A phenylalanine on a helix sits at the centre of this site on a GIY-YIG nuclease family protein from Paenibacillaceae, with mostly polar side chains around it. The binder is a 120-residue nanobody. All structures and outcomes here are computed predictions, and none has been measured at the bench.

Target sequence: MSILRGALQAYAQSFRPMGVYQIRNVKNGKILVLGSMDLTGARNRLSFMQQSNLNSIHELQSDWKIYGGDSFVFEELDLIKPREETMNDSSELNEYQQEVDALLELWIEKLEPFGDKGYNKPKRK

Starting nanobody: DVQLVESGGGLVQPGGSLRLSCAASGFTVSDVYMGWFRQAPGKEREFIGSISGPGITTFYAVSEKGRFTISRDNSKNTLYLQMNSLRPEDTAVYYCAALVSVGGDYSLYWGQGTLVTVSS

Here is the predicted structure of the unmutated complex.
């Protein structure tokens, strides 16, 4: 990734925290727990789907049809702010992705968002 | 003024490729969530894919994954949809959309569309 000052400048101007969030169905209390390298983008993705009424998250498809897109709310669970000088190559991005993945695993273990409680699929085995 | 103008549509043979452009004005494409949609005659509008503001995260409809690629050129303030291995079922009007904050609230803005026809 050959993004020196241009990409870093775009990040500094927009400031995009990373971390773990959930999408909660307020009609039945079910949650989908997800990680993202761009929490602002993830929040905007939900708004994009709601305003277009075109869901692109497979796990929500059935309840989206039943309850409508407005039944889902975005809630941040945990944050990792990027260090400005470290978001400019692929090895640093891989490290952040691993941090997000690890944090996601901890939140999934804590919340158990499966079956009646949520939309996440249990890992095989 | 927020404006989105799609271009690059046209007639293409099955198996062909086409790149659509969405020229944006009134906002900076690297700041907003954008996506591509299409609507075939007599069908509901369907989602193709989207890209986050900084371009780190993209999402594609499962049926379109592998054939279509979303990208953008920040210097031209333009979003692209590269379509390969086109089939007659891809015939549709293609729209770009952007979630833009105007006056403190985010609203979804649409382009006028560009027609893609896949036919022998």

Numbering runs sequentially along each chain and follows no antibody scheme. At the start, that phenylalanine, target F48, is surrounded by binder Y33 in CDR1, F37 in the framework, and A97 and L108 in CDR3. Binder F59 in CDR2 rests on target R45, while the CDR3 backbone hydrogen-bonds to target Q51. Each step mutates the working design, meaning the best variant so far, and is judged against it.

## Step 1: S30D

S30D, in CDR1, is predicted to disfavor binding. The serine has no steady contact with the target, and with aspartate the nanobody can no longer be placed with confidence. The contacts do not explain the loss, and S30 stays.

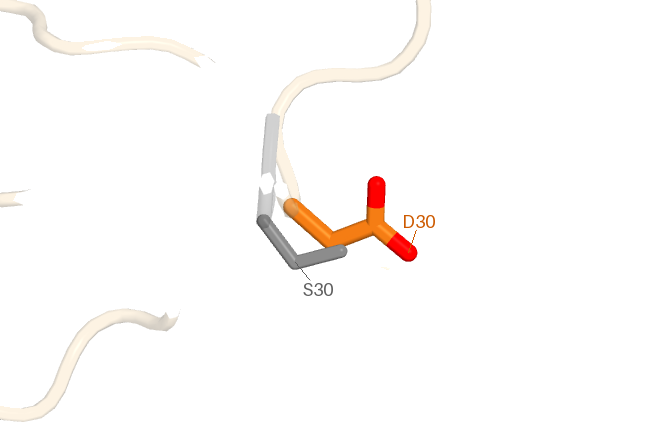
S30D has no target residue near enough to draw; close-ups show the old side chain in gray, the new one in orange and target residues in blue. Each close-up shows one of several predicted models, with close polar atoms joined by dashes; the text follows the consensus of the predictions, so the two can differ.

## Step 2: D31K

Once D31K is introduced, the predicted interaction strengthens greatly. Neither residue at this CDR1 position holds a steady contact with the target, so no direct interaction accounts for the gain. Together with step 1, it may mean that negative charge suits this stretch of the loop poorly. K31 enters the working design.

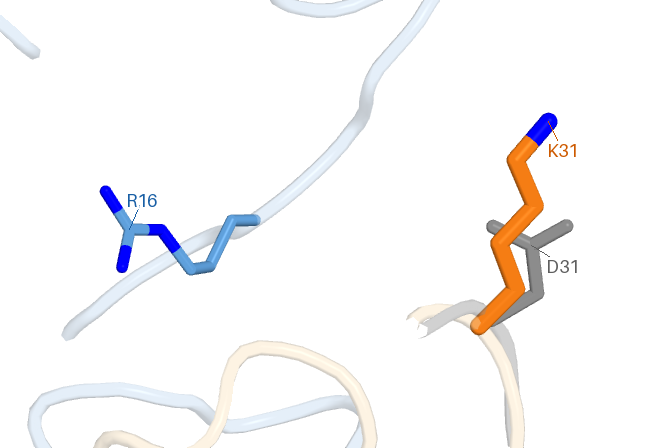
D31K is shown with target R16.

## Step 3: L108H

Benchmarked against the working design, L108H ranks far lower for predicted binding. The CDR3 leucine lies against target F48, Q51 and S52, and its backbone hydrogen-bonds to Q51. With histidine, no reliable binding mode emerges. A rigid, polar ring probably fits poorly where leucine helps cover the target's phenylalanine. L108 stays.

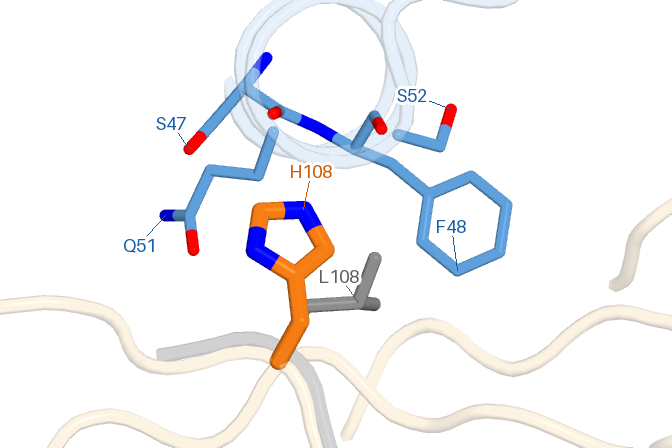
L108H is laid onto the earlier design's pose beside target S47, F48, Q51 and S52.

## Step 4: F59Y and A97W

In two words, the prediction for F59Y with A97W is much worse. Binder F59 rests on target R45 and binder A97 on target F48, and the variant's placement is uncertain. Tryptophan may be too large for the space alanine fills, although this pair cannot separate the two effects. Neither mutation is kept.

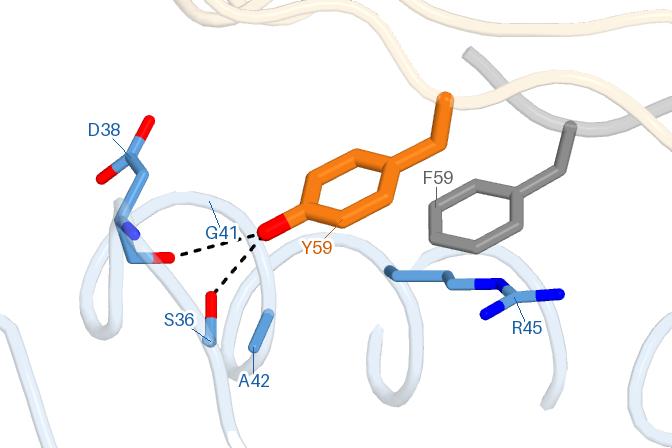
F59Y is shown with target D38, G41, A42 and R45.

## Step 5: F59D and L99H

With F59D and L99H, the modelled grip on the target is far looser than before. The pair replaces the ring against target R45 and the CDR3 leucine against target N44, and yields no trustworthy complex. Aspartate could in principle pair with arginine, but any such attraction seems insufficient when two nonpolar side chains turn polar together. Both mutations are dropped.

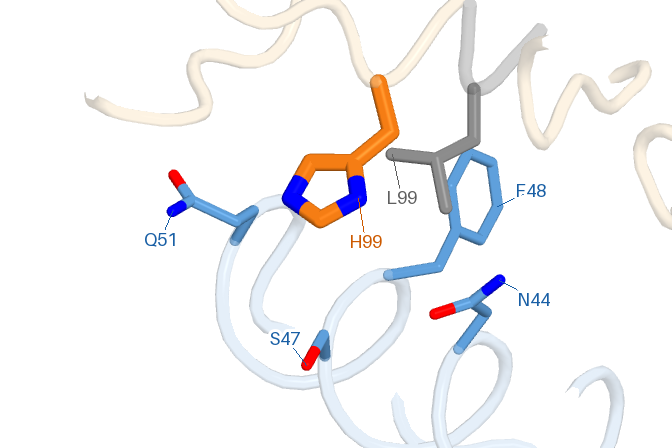
L99H is shown with target N44, S47, F48 and Q51.

## Step 6: F59L

If F59L is introduced, binding is expected to weaken sharply. Leucine keeps the position hydrophobic, yet the nanobody loses its well-defined pose. The likely inference is that target R45 favors a flat aromatic face, which can lie along an arginine in a way a branched chain cannot. F59 stays.

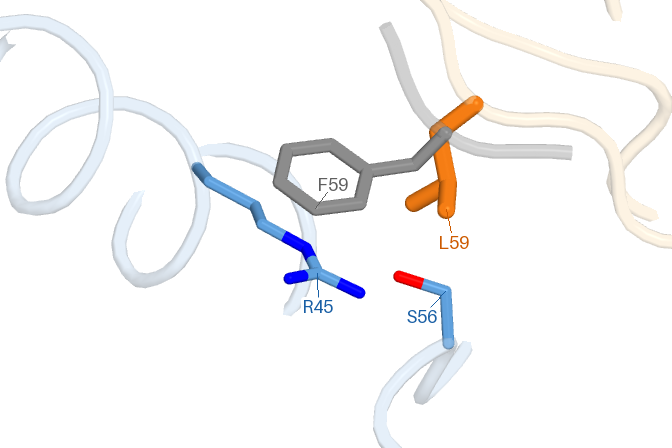
F59L is shown with target R45 and S56.

## Step 7: Y33T and S107N

Y33T with S107N strongly disfavors predicted binding. Binder Y33 spans target G41, N44, R45 and F48 in the working design, whereas S107 in CDR3 only grazes target Q51. The variant cannot be placed reliably. Losing the broad ring is the more plausible cause, though it is not isolated, and neither mutation is kept.

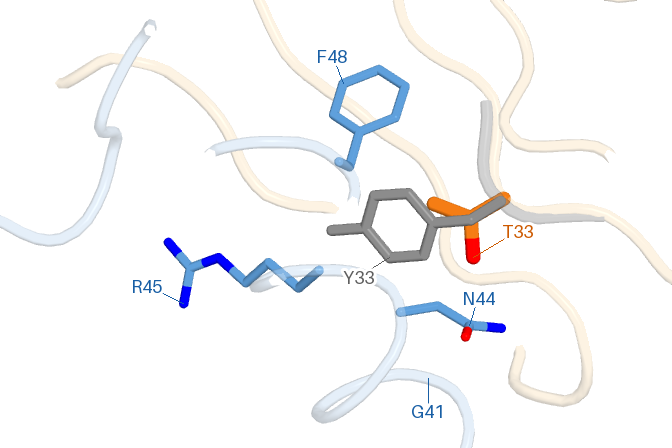
Y33T is laid onto the earlier design's pose beside target G41, N44, R45 and F48.

## Step 8: Y33W and G35A

Once Y33W and G35A are introduced, the computed interaction weakens greatly. Both add bulk to CDR1 near target F48, which Y33 contacts and G35 just brushes. Crowding against the helix is a reasonable guess, but there is no dependable structure to confirm it or to single out either mutation. The working design is unchanged.

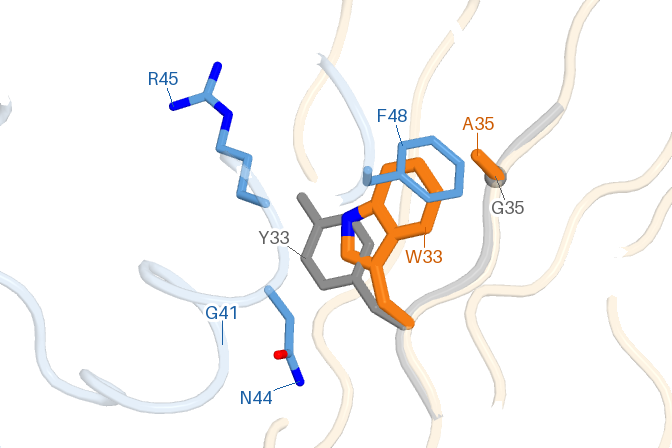
Y33W and G35A are laid onto the earlier design's pose beside target G41, N44, R45 and F48.

## Step 9: Y106Q and S107T

Compared with the working design, Y106Q with S107T ranks higher for predicted binding. In CDR3, Q106 keeps the backbone hydrogen bond that tyrosine makes to target Q51 and adds a hydrogen bond to target N44, a natural partner for a flexible amide. T107, like serine, hardly meets Q51. The new bond is the visible difference, but that does not establish it as the cause. Both mutations are carried forward.

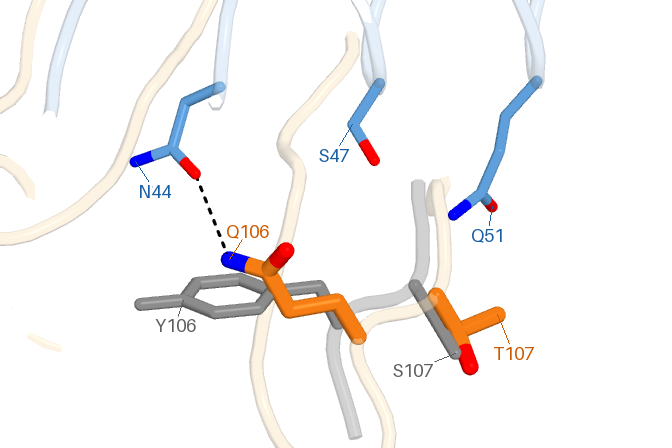
Y106Q and S107T are shown with target N44, S47 and Q51.

## Step 10: Y33F

In a word, the prediction for Y33F is worse. Phenylalanine lies against the same target residues as tyrosine, N44, R45 and F48, so the contacts leave the drop unexplained. The hydroxyl presumably suits these polar surroundings, although no specific hydrogen bond is evident. Y33 stays.

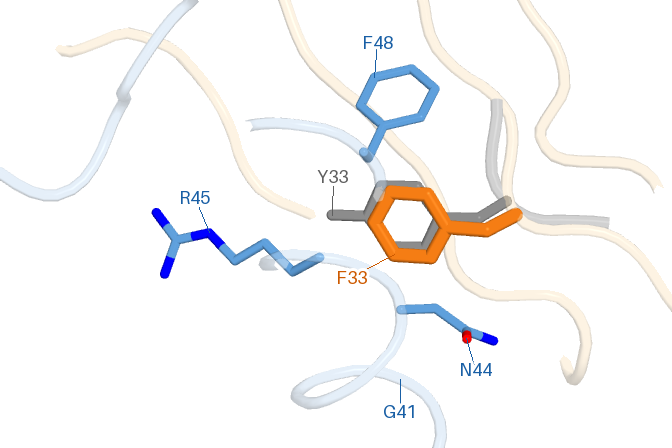
Y33F is shown with target G41, N44, R45 and F48.

## Step 11: Y33Q and Q106Y

The variant carrying Y33Q and Q106Y has a far looser predicted grip. It gives up the ring against target N44, R45 and F48 along with the glutamine bonded to N44, and finds no convincing pose. Since earlier designs dock with tyrosine at 106, suspicion falls mainly on Y33Q. Both mutations are dropped.

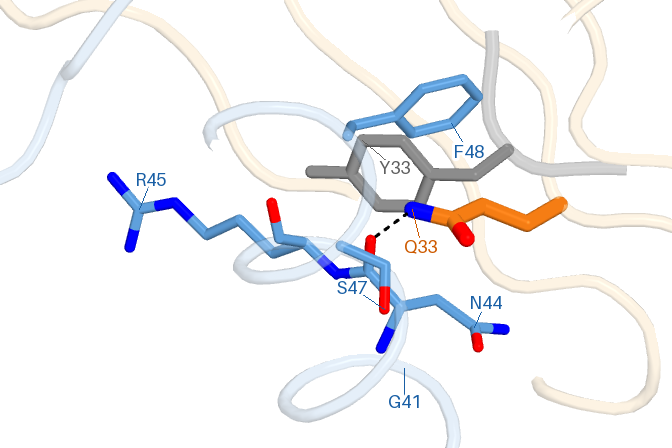
Y33Q is shown with target G41, N44, R45 and F48.

## Step 12: T107Q and L108M

If T107Q and L108M are introduced, binding is expected to stay about the same. Methionine reproduces leucine's contacts with target F48, Q51 and S52, including the backbone bond to Q51, which suggests that another flexible hydrophobic chain can serve here. Binder position 107 remains marginal to the interface. Binder S50 gains a contact with target F48 without net benefit, and the pair is not adopted.

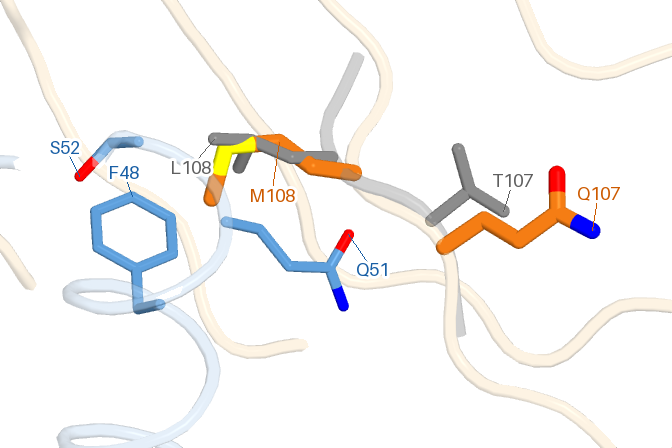
L108M and T107Q are shown with target F48, Q51 and S52.

## Step 13: Q106L

Q106L has a roughly neutral influence on predicted binding. Leucine loses the hydrogen bond to target N44 and retains the backbone bond to target Q51. The N44 bond therefore looks dispensable, which weakens it as an explanation for step 9. The working design keeps Q106.

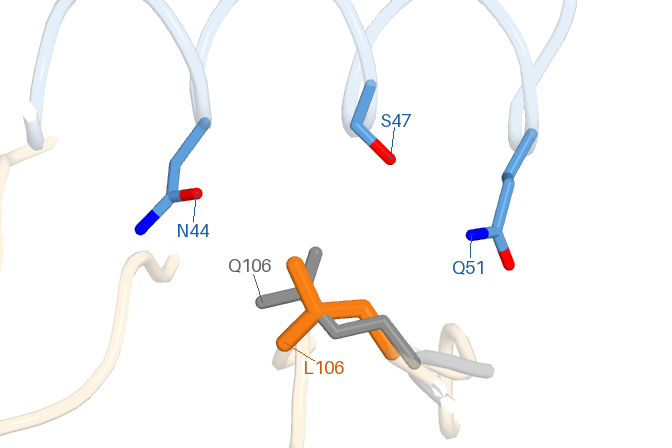
Q106L is shown with target N44, S47 and Q51.

## Step 14: M34L and F59Y

Once M34L and F59Y are introduced, the modelled interaction persists essentially unaltered. Tyrosine rests on target R45 as phenylalanine does, consistent with a preference for an aromatic ring, and either residue at CDR1 position 34 only skims target F48. This tolerance points to A97W as the likelier problem in step 4, though the backgrounds differ. Neither mutation is adopted.

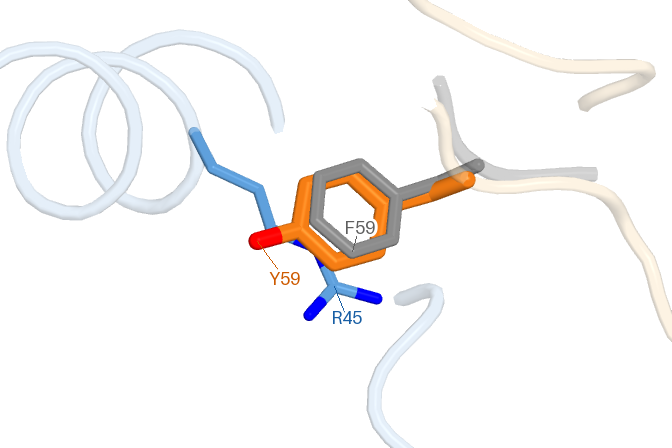
F59Y is shown with target R45.

## Step 15: Y33V and I56G

Set against the working design, Y33V with I56G ranks far lower for predicted binding. Valine is probably too short to cover target N44, R45 and F48 as tyrosine does. Glycine removes the CDR2 side chain that leans on target R16 and may also loosen the loop. The resulting complex is too uncertain to tell these effects apart, and both mutations are dropped.

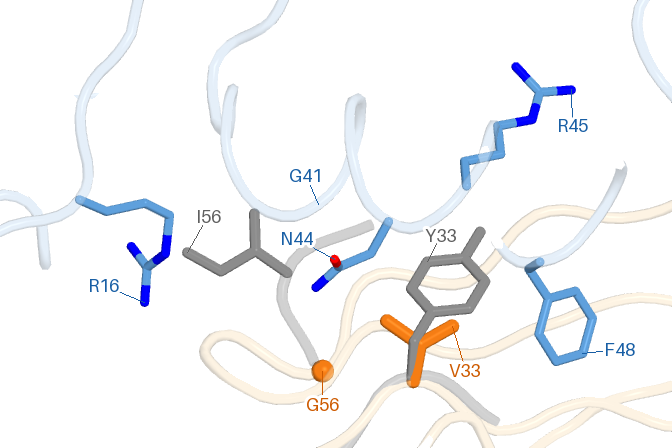
Y33V and I56G are laid onto the earlier design's pose beside target R16, N44, R45 and F48.

## Step 16: I56A and F59W

Summed up in a word, the prediction for I56A with F59W is better. Tryptophan keeps the contact with target R45 and extends over G41 and A42, whose small size plausibly lets a wide ring approach the helix. A56 gives up isoleucine's contact with target R16 and only brushes target D38, while neighbouring binder T57 now touches D38 and hydrogen-bonds to it. The gain could come from the larger ring, from CDR2 settling differently, or from both. Both mutations are carried forward.

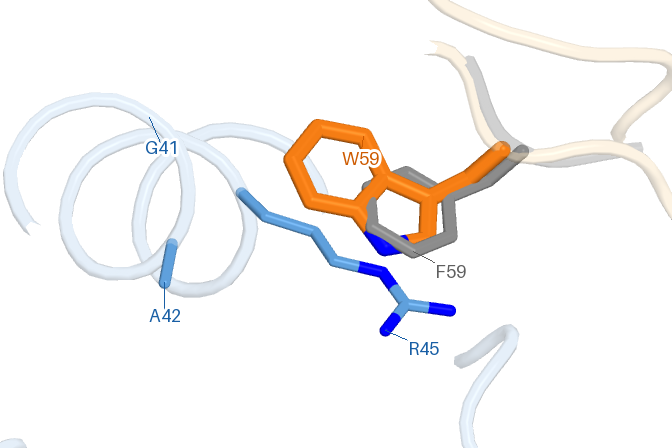
F59W is shown with target G41, A42 and R45.

## Step 17: S52H and L108S

With binder mutations S52H and L108S, the predicted grip is looser than before. In CDR2, histidine keeps serine's hydrogen bond to target D38, adds bonds to target N44 and the G41 backbone, and lies against T40 and G41. In CDR3, S108 still touches target F48 and keeps the backbone bond to Q51, but loses leucine's packing against target Q51 and S52.

Binder F37 and W110 also lose target S52, with W110 meeting target F48 and L54 instead. Poorer packing at this end of the helix may outweigh the new polar contacts, though neither mutation is tested alone. The pair is not kept.

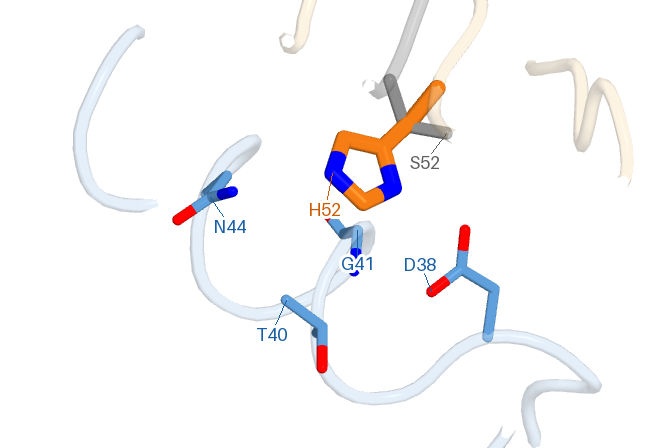
Binder S52H is shown with target D38, T40, G41 and N44.

## The resulting design

The best design overall is the one from step 16, carrying D31K, I56A, F59W, Y106Q and S107T. It ranks far above the start for predicted binding, and its interface is modelled with confidence.

Final nanobody: DVQLVESGGGLVQPGGSLRLSCAASGFTVSKVYMGWFRQAPGKEREFIGSISGPGATTWYAVSEKGRFTISRDNSKNTLYLQMNSLRPEDTAVYYCAALVSVGGDQTLYWGQGTLVTVSS

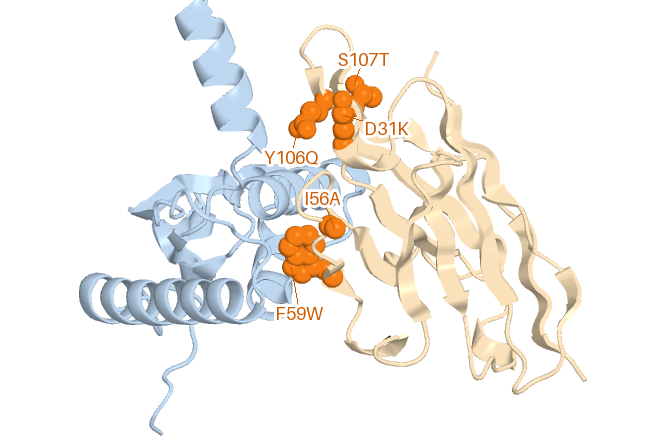
The whole final complex is shown with the target in pale blue, the binder in pale orange and the side chains that differ from the start as orange spheres.

## What this target wants

The predictions favor a largely hydrophobic enclosure for target F48, built from binder Y33, F37, A97 and L108. Tyrosine is the best residue tried at 33, where even phenylalanine falls short. Position 108 suits leucine and appears to accept methionine, and positions 35 and 97 are probably best left small. Binder framework residues R45, F47 and W110 cover target L54, S56 and S52 respectively, although their preferences are untested.

At binder 59 the predictions favor an aromatic ring over target R45. The best combination is W59 with A56, in which binder S52 and T57 hydrogen-bond to target D38. In CDR3, L99 lies against target N44 and S47, while positions 106 and 108 bond to target Q51 through their backbones, and the side chains at 106 and 107 have some latitude. Lysine is strongly favored over aspartate at binder 31 despite making no steady contact.

The predictions argue against aspartate at binder 30 or 31, loss of the ring at 33 or 59, polar replacements at 108, and extra bulk near target F48. They also give no support for trading packing along the helix for additional hydrogen bonds.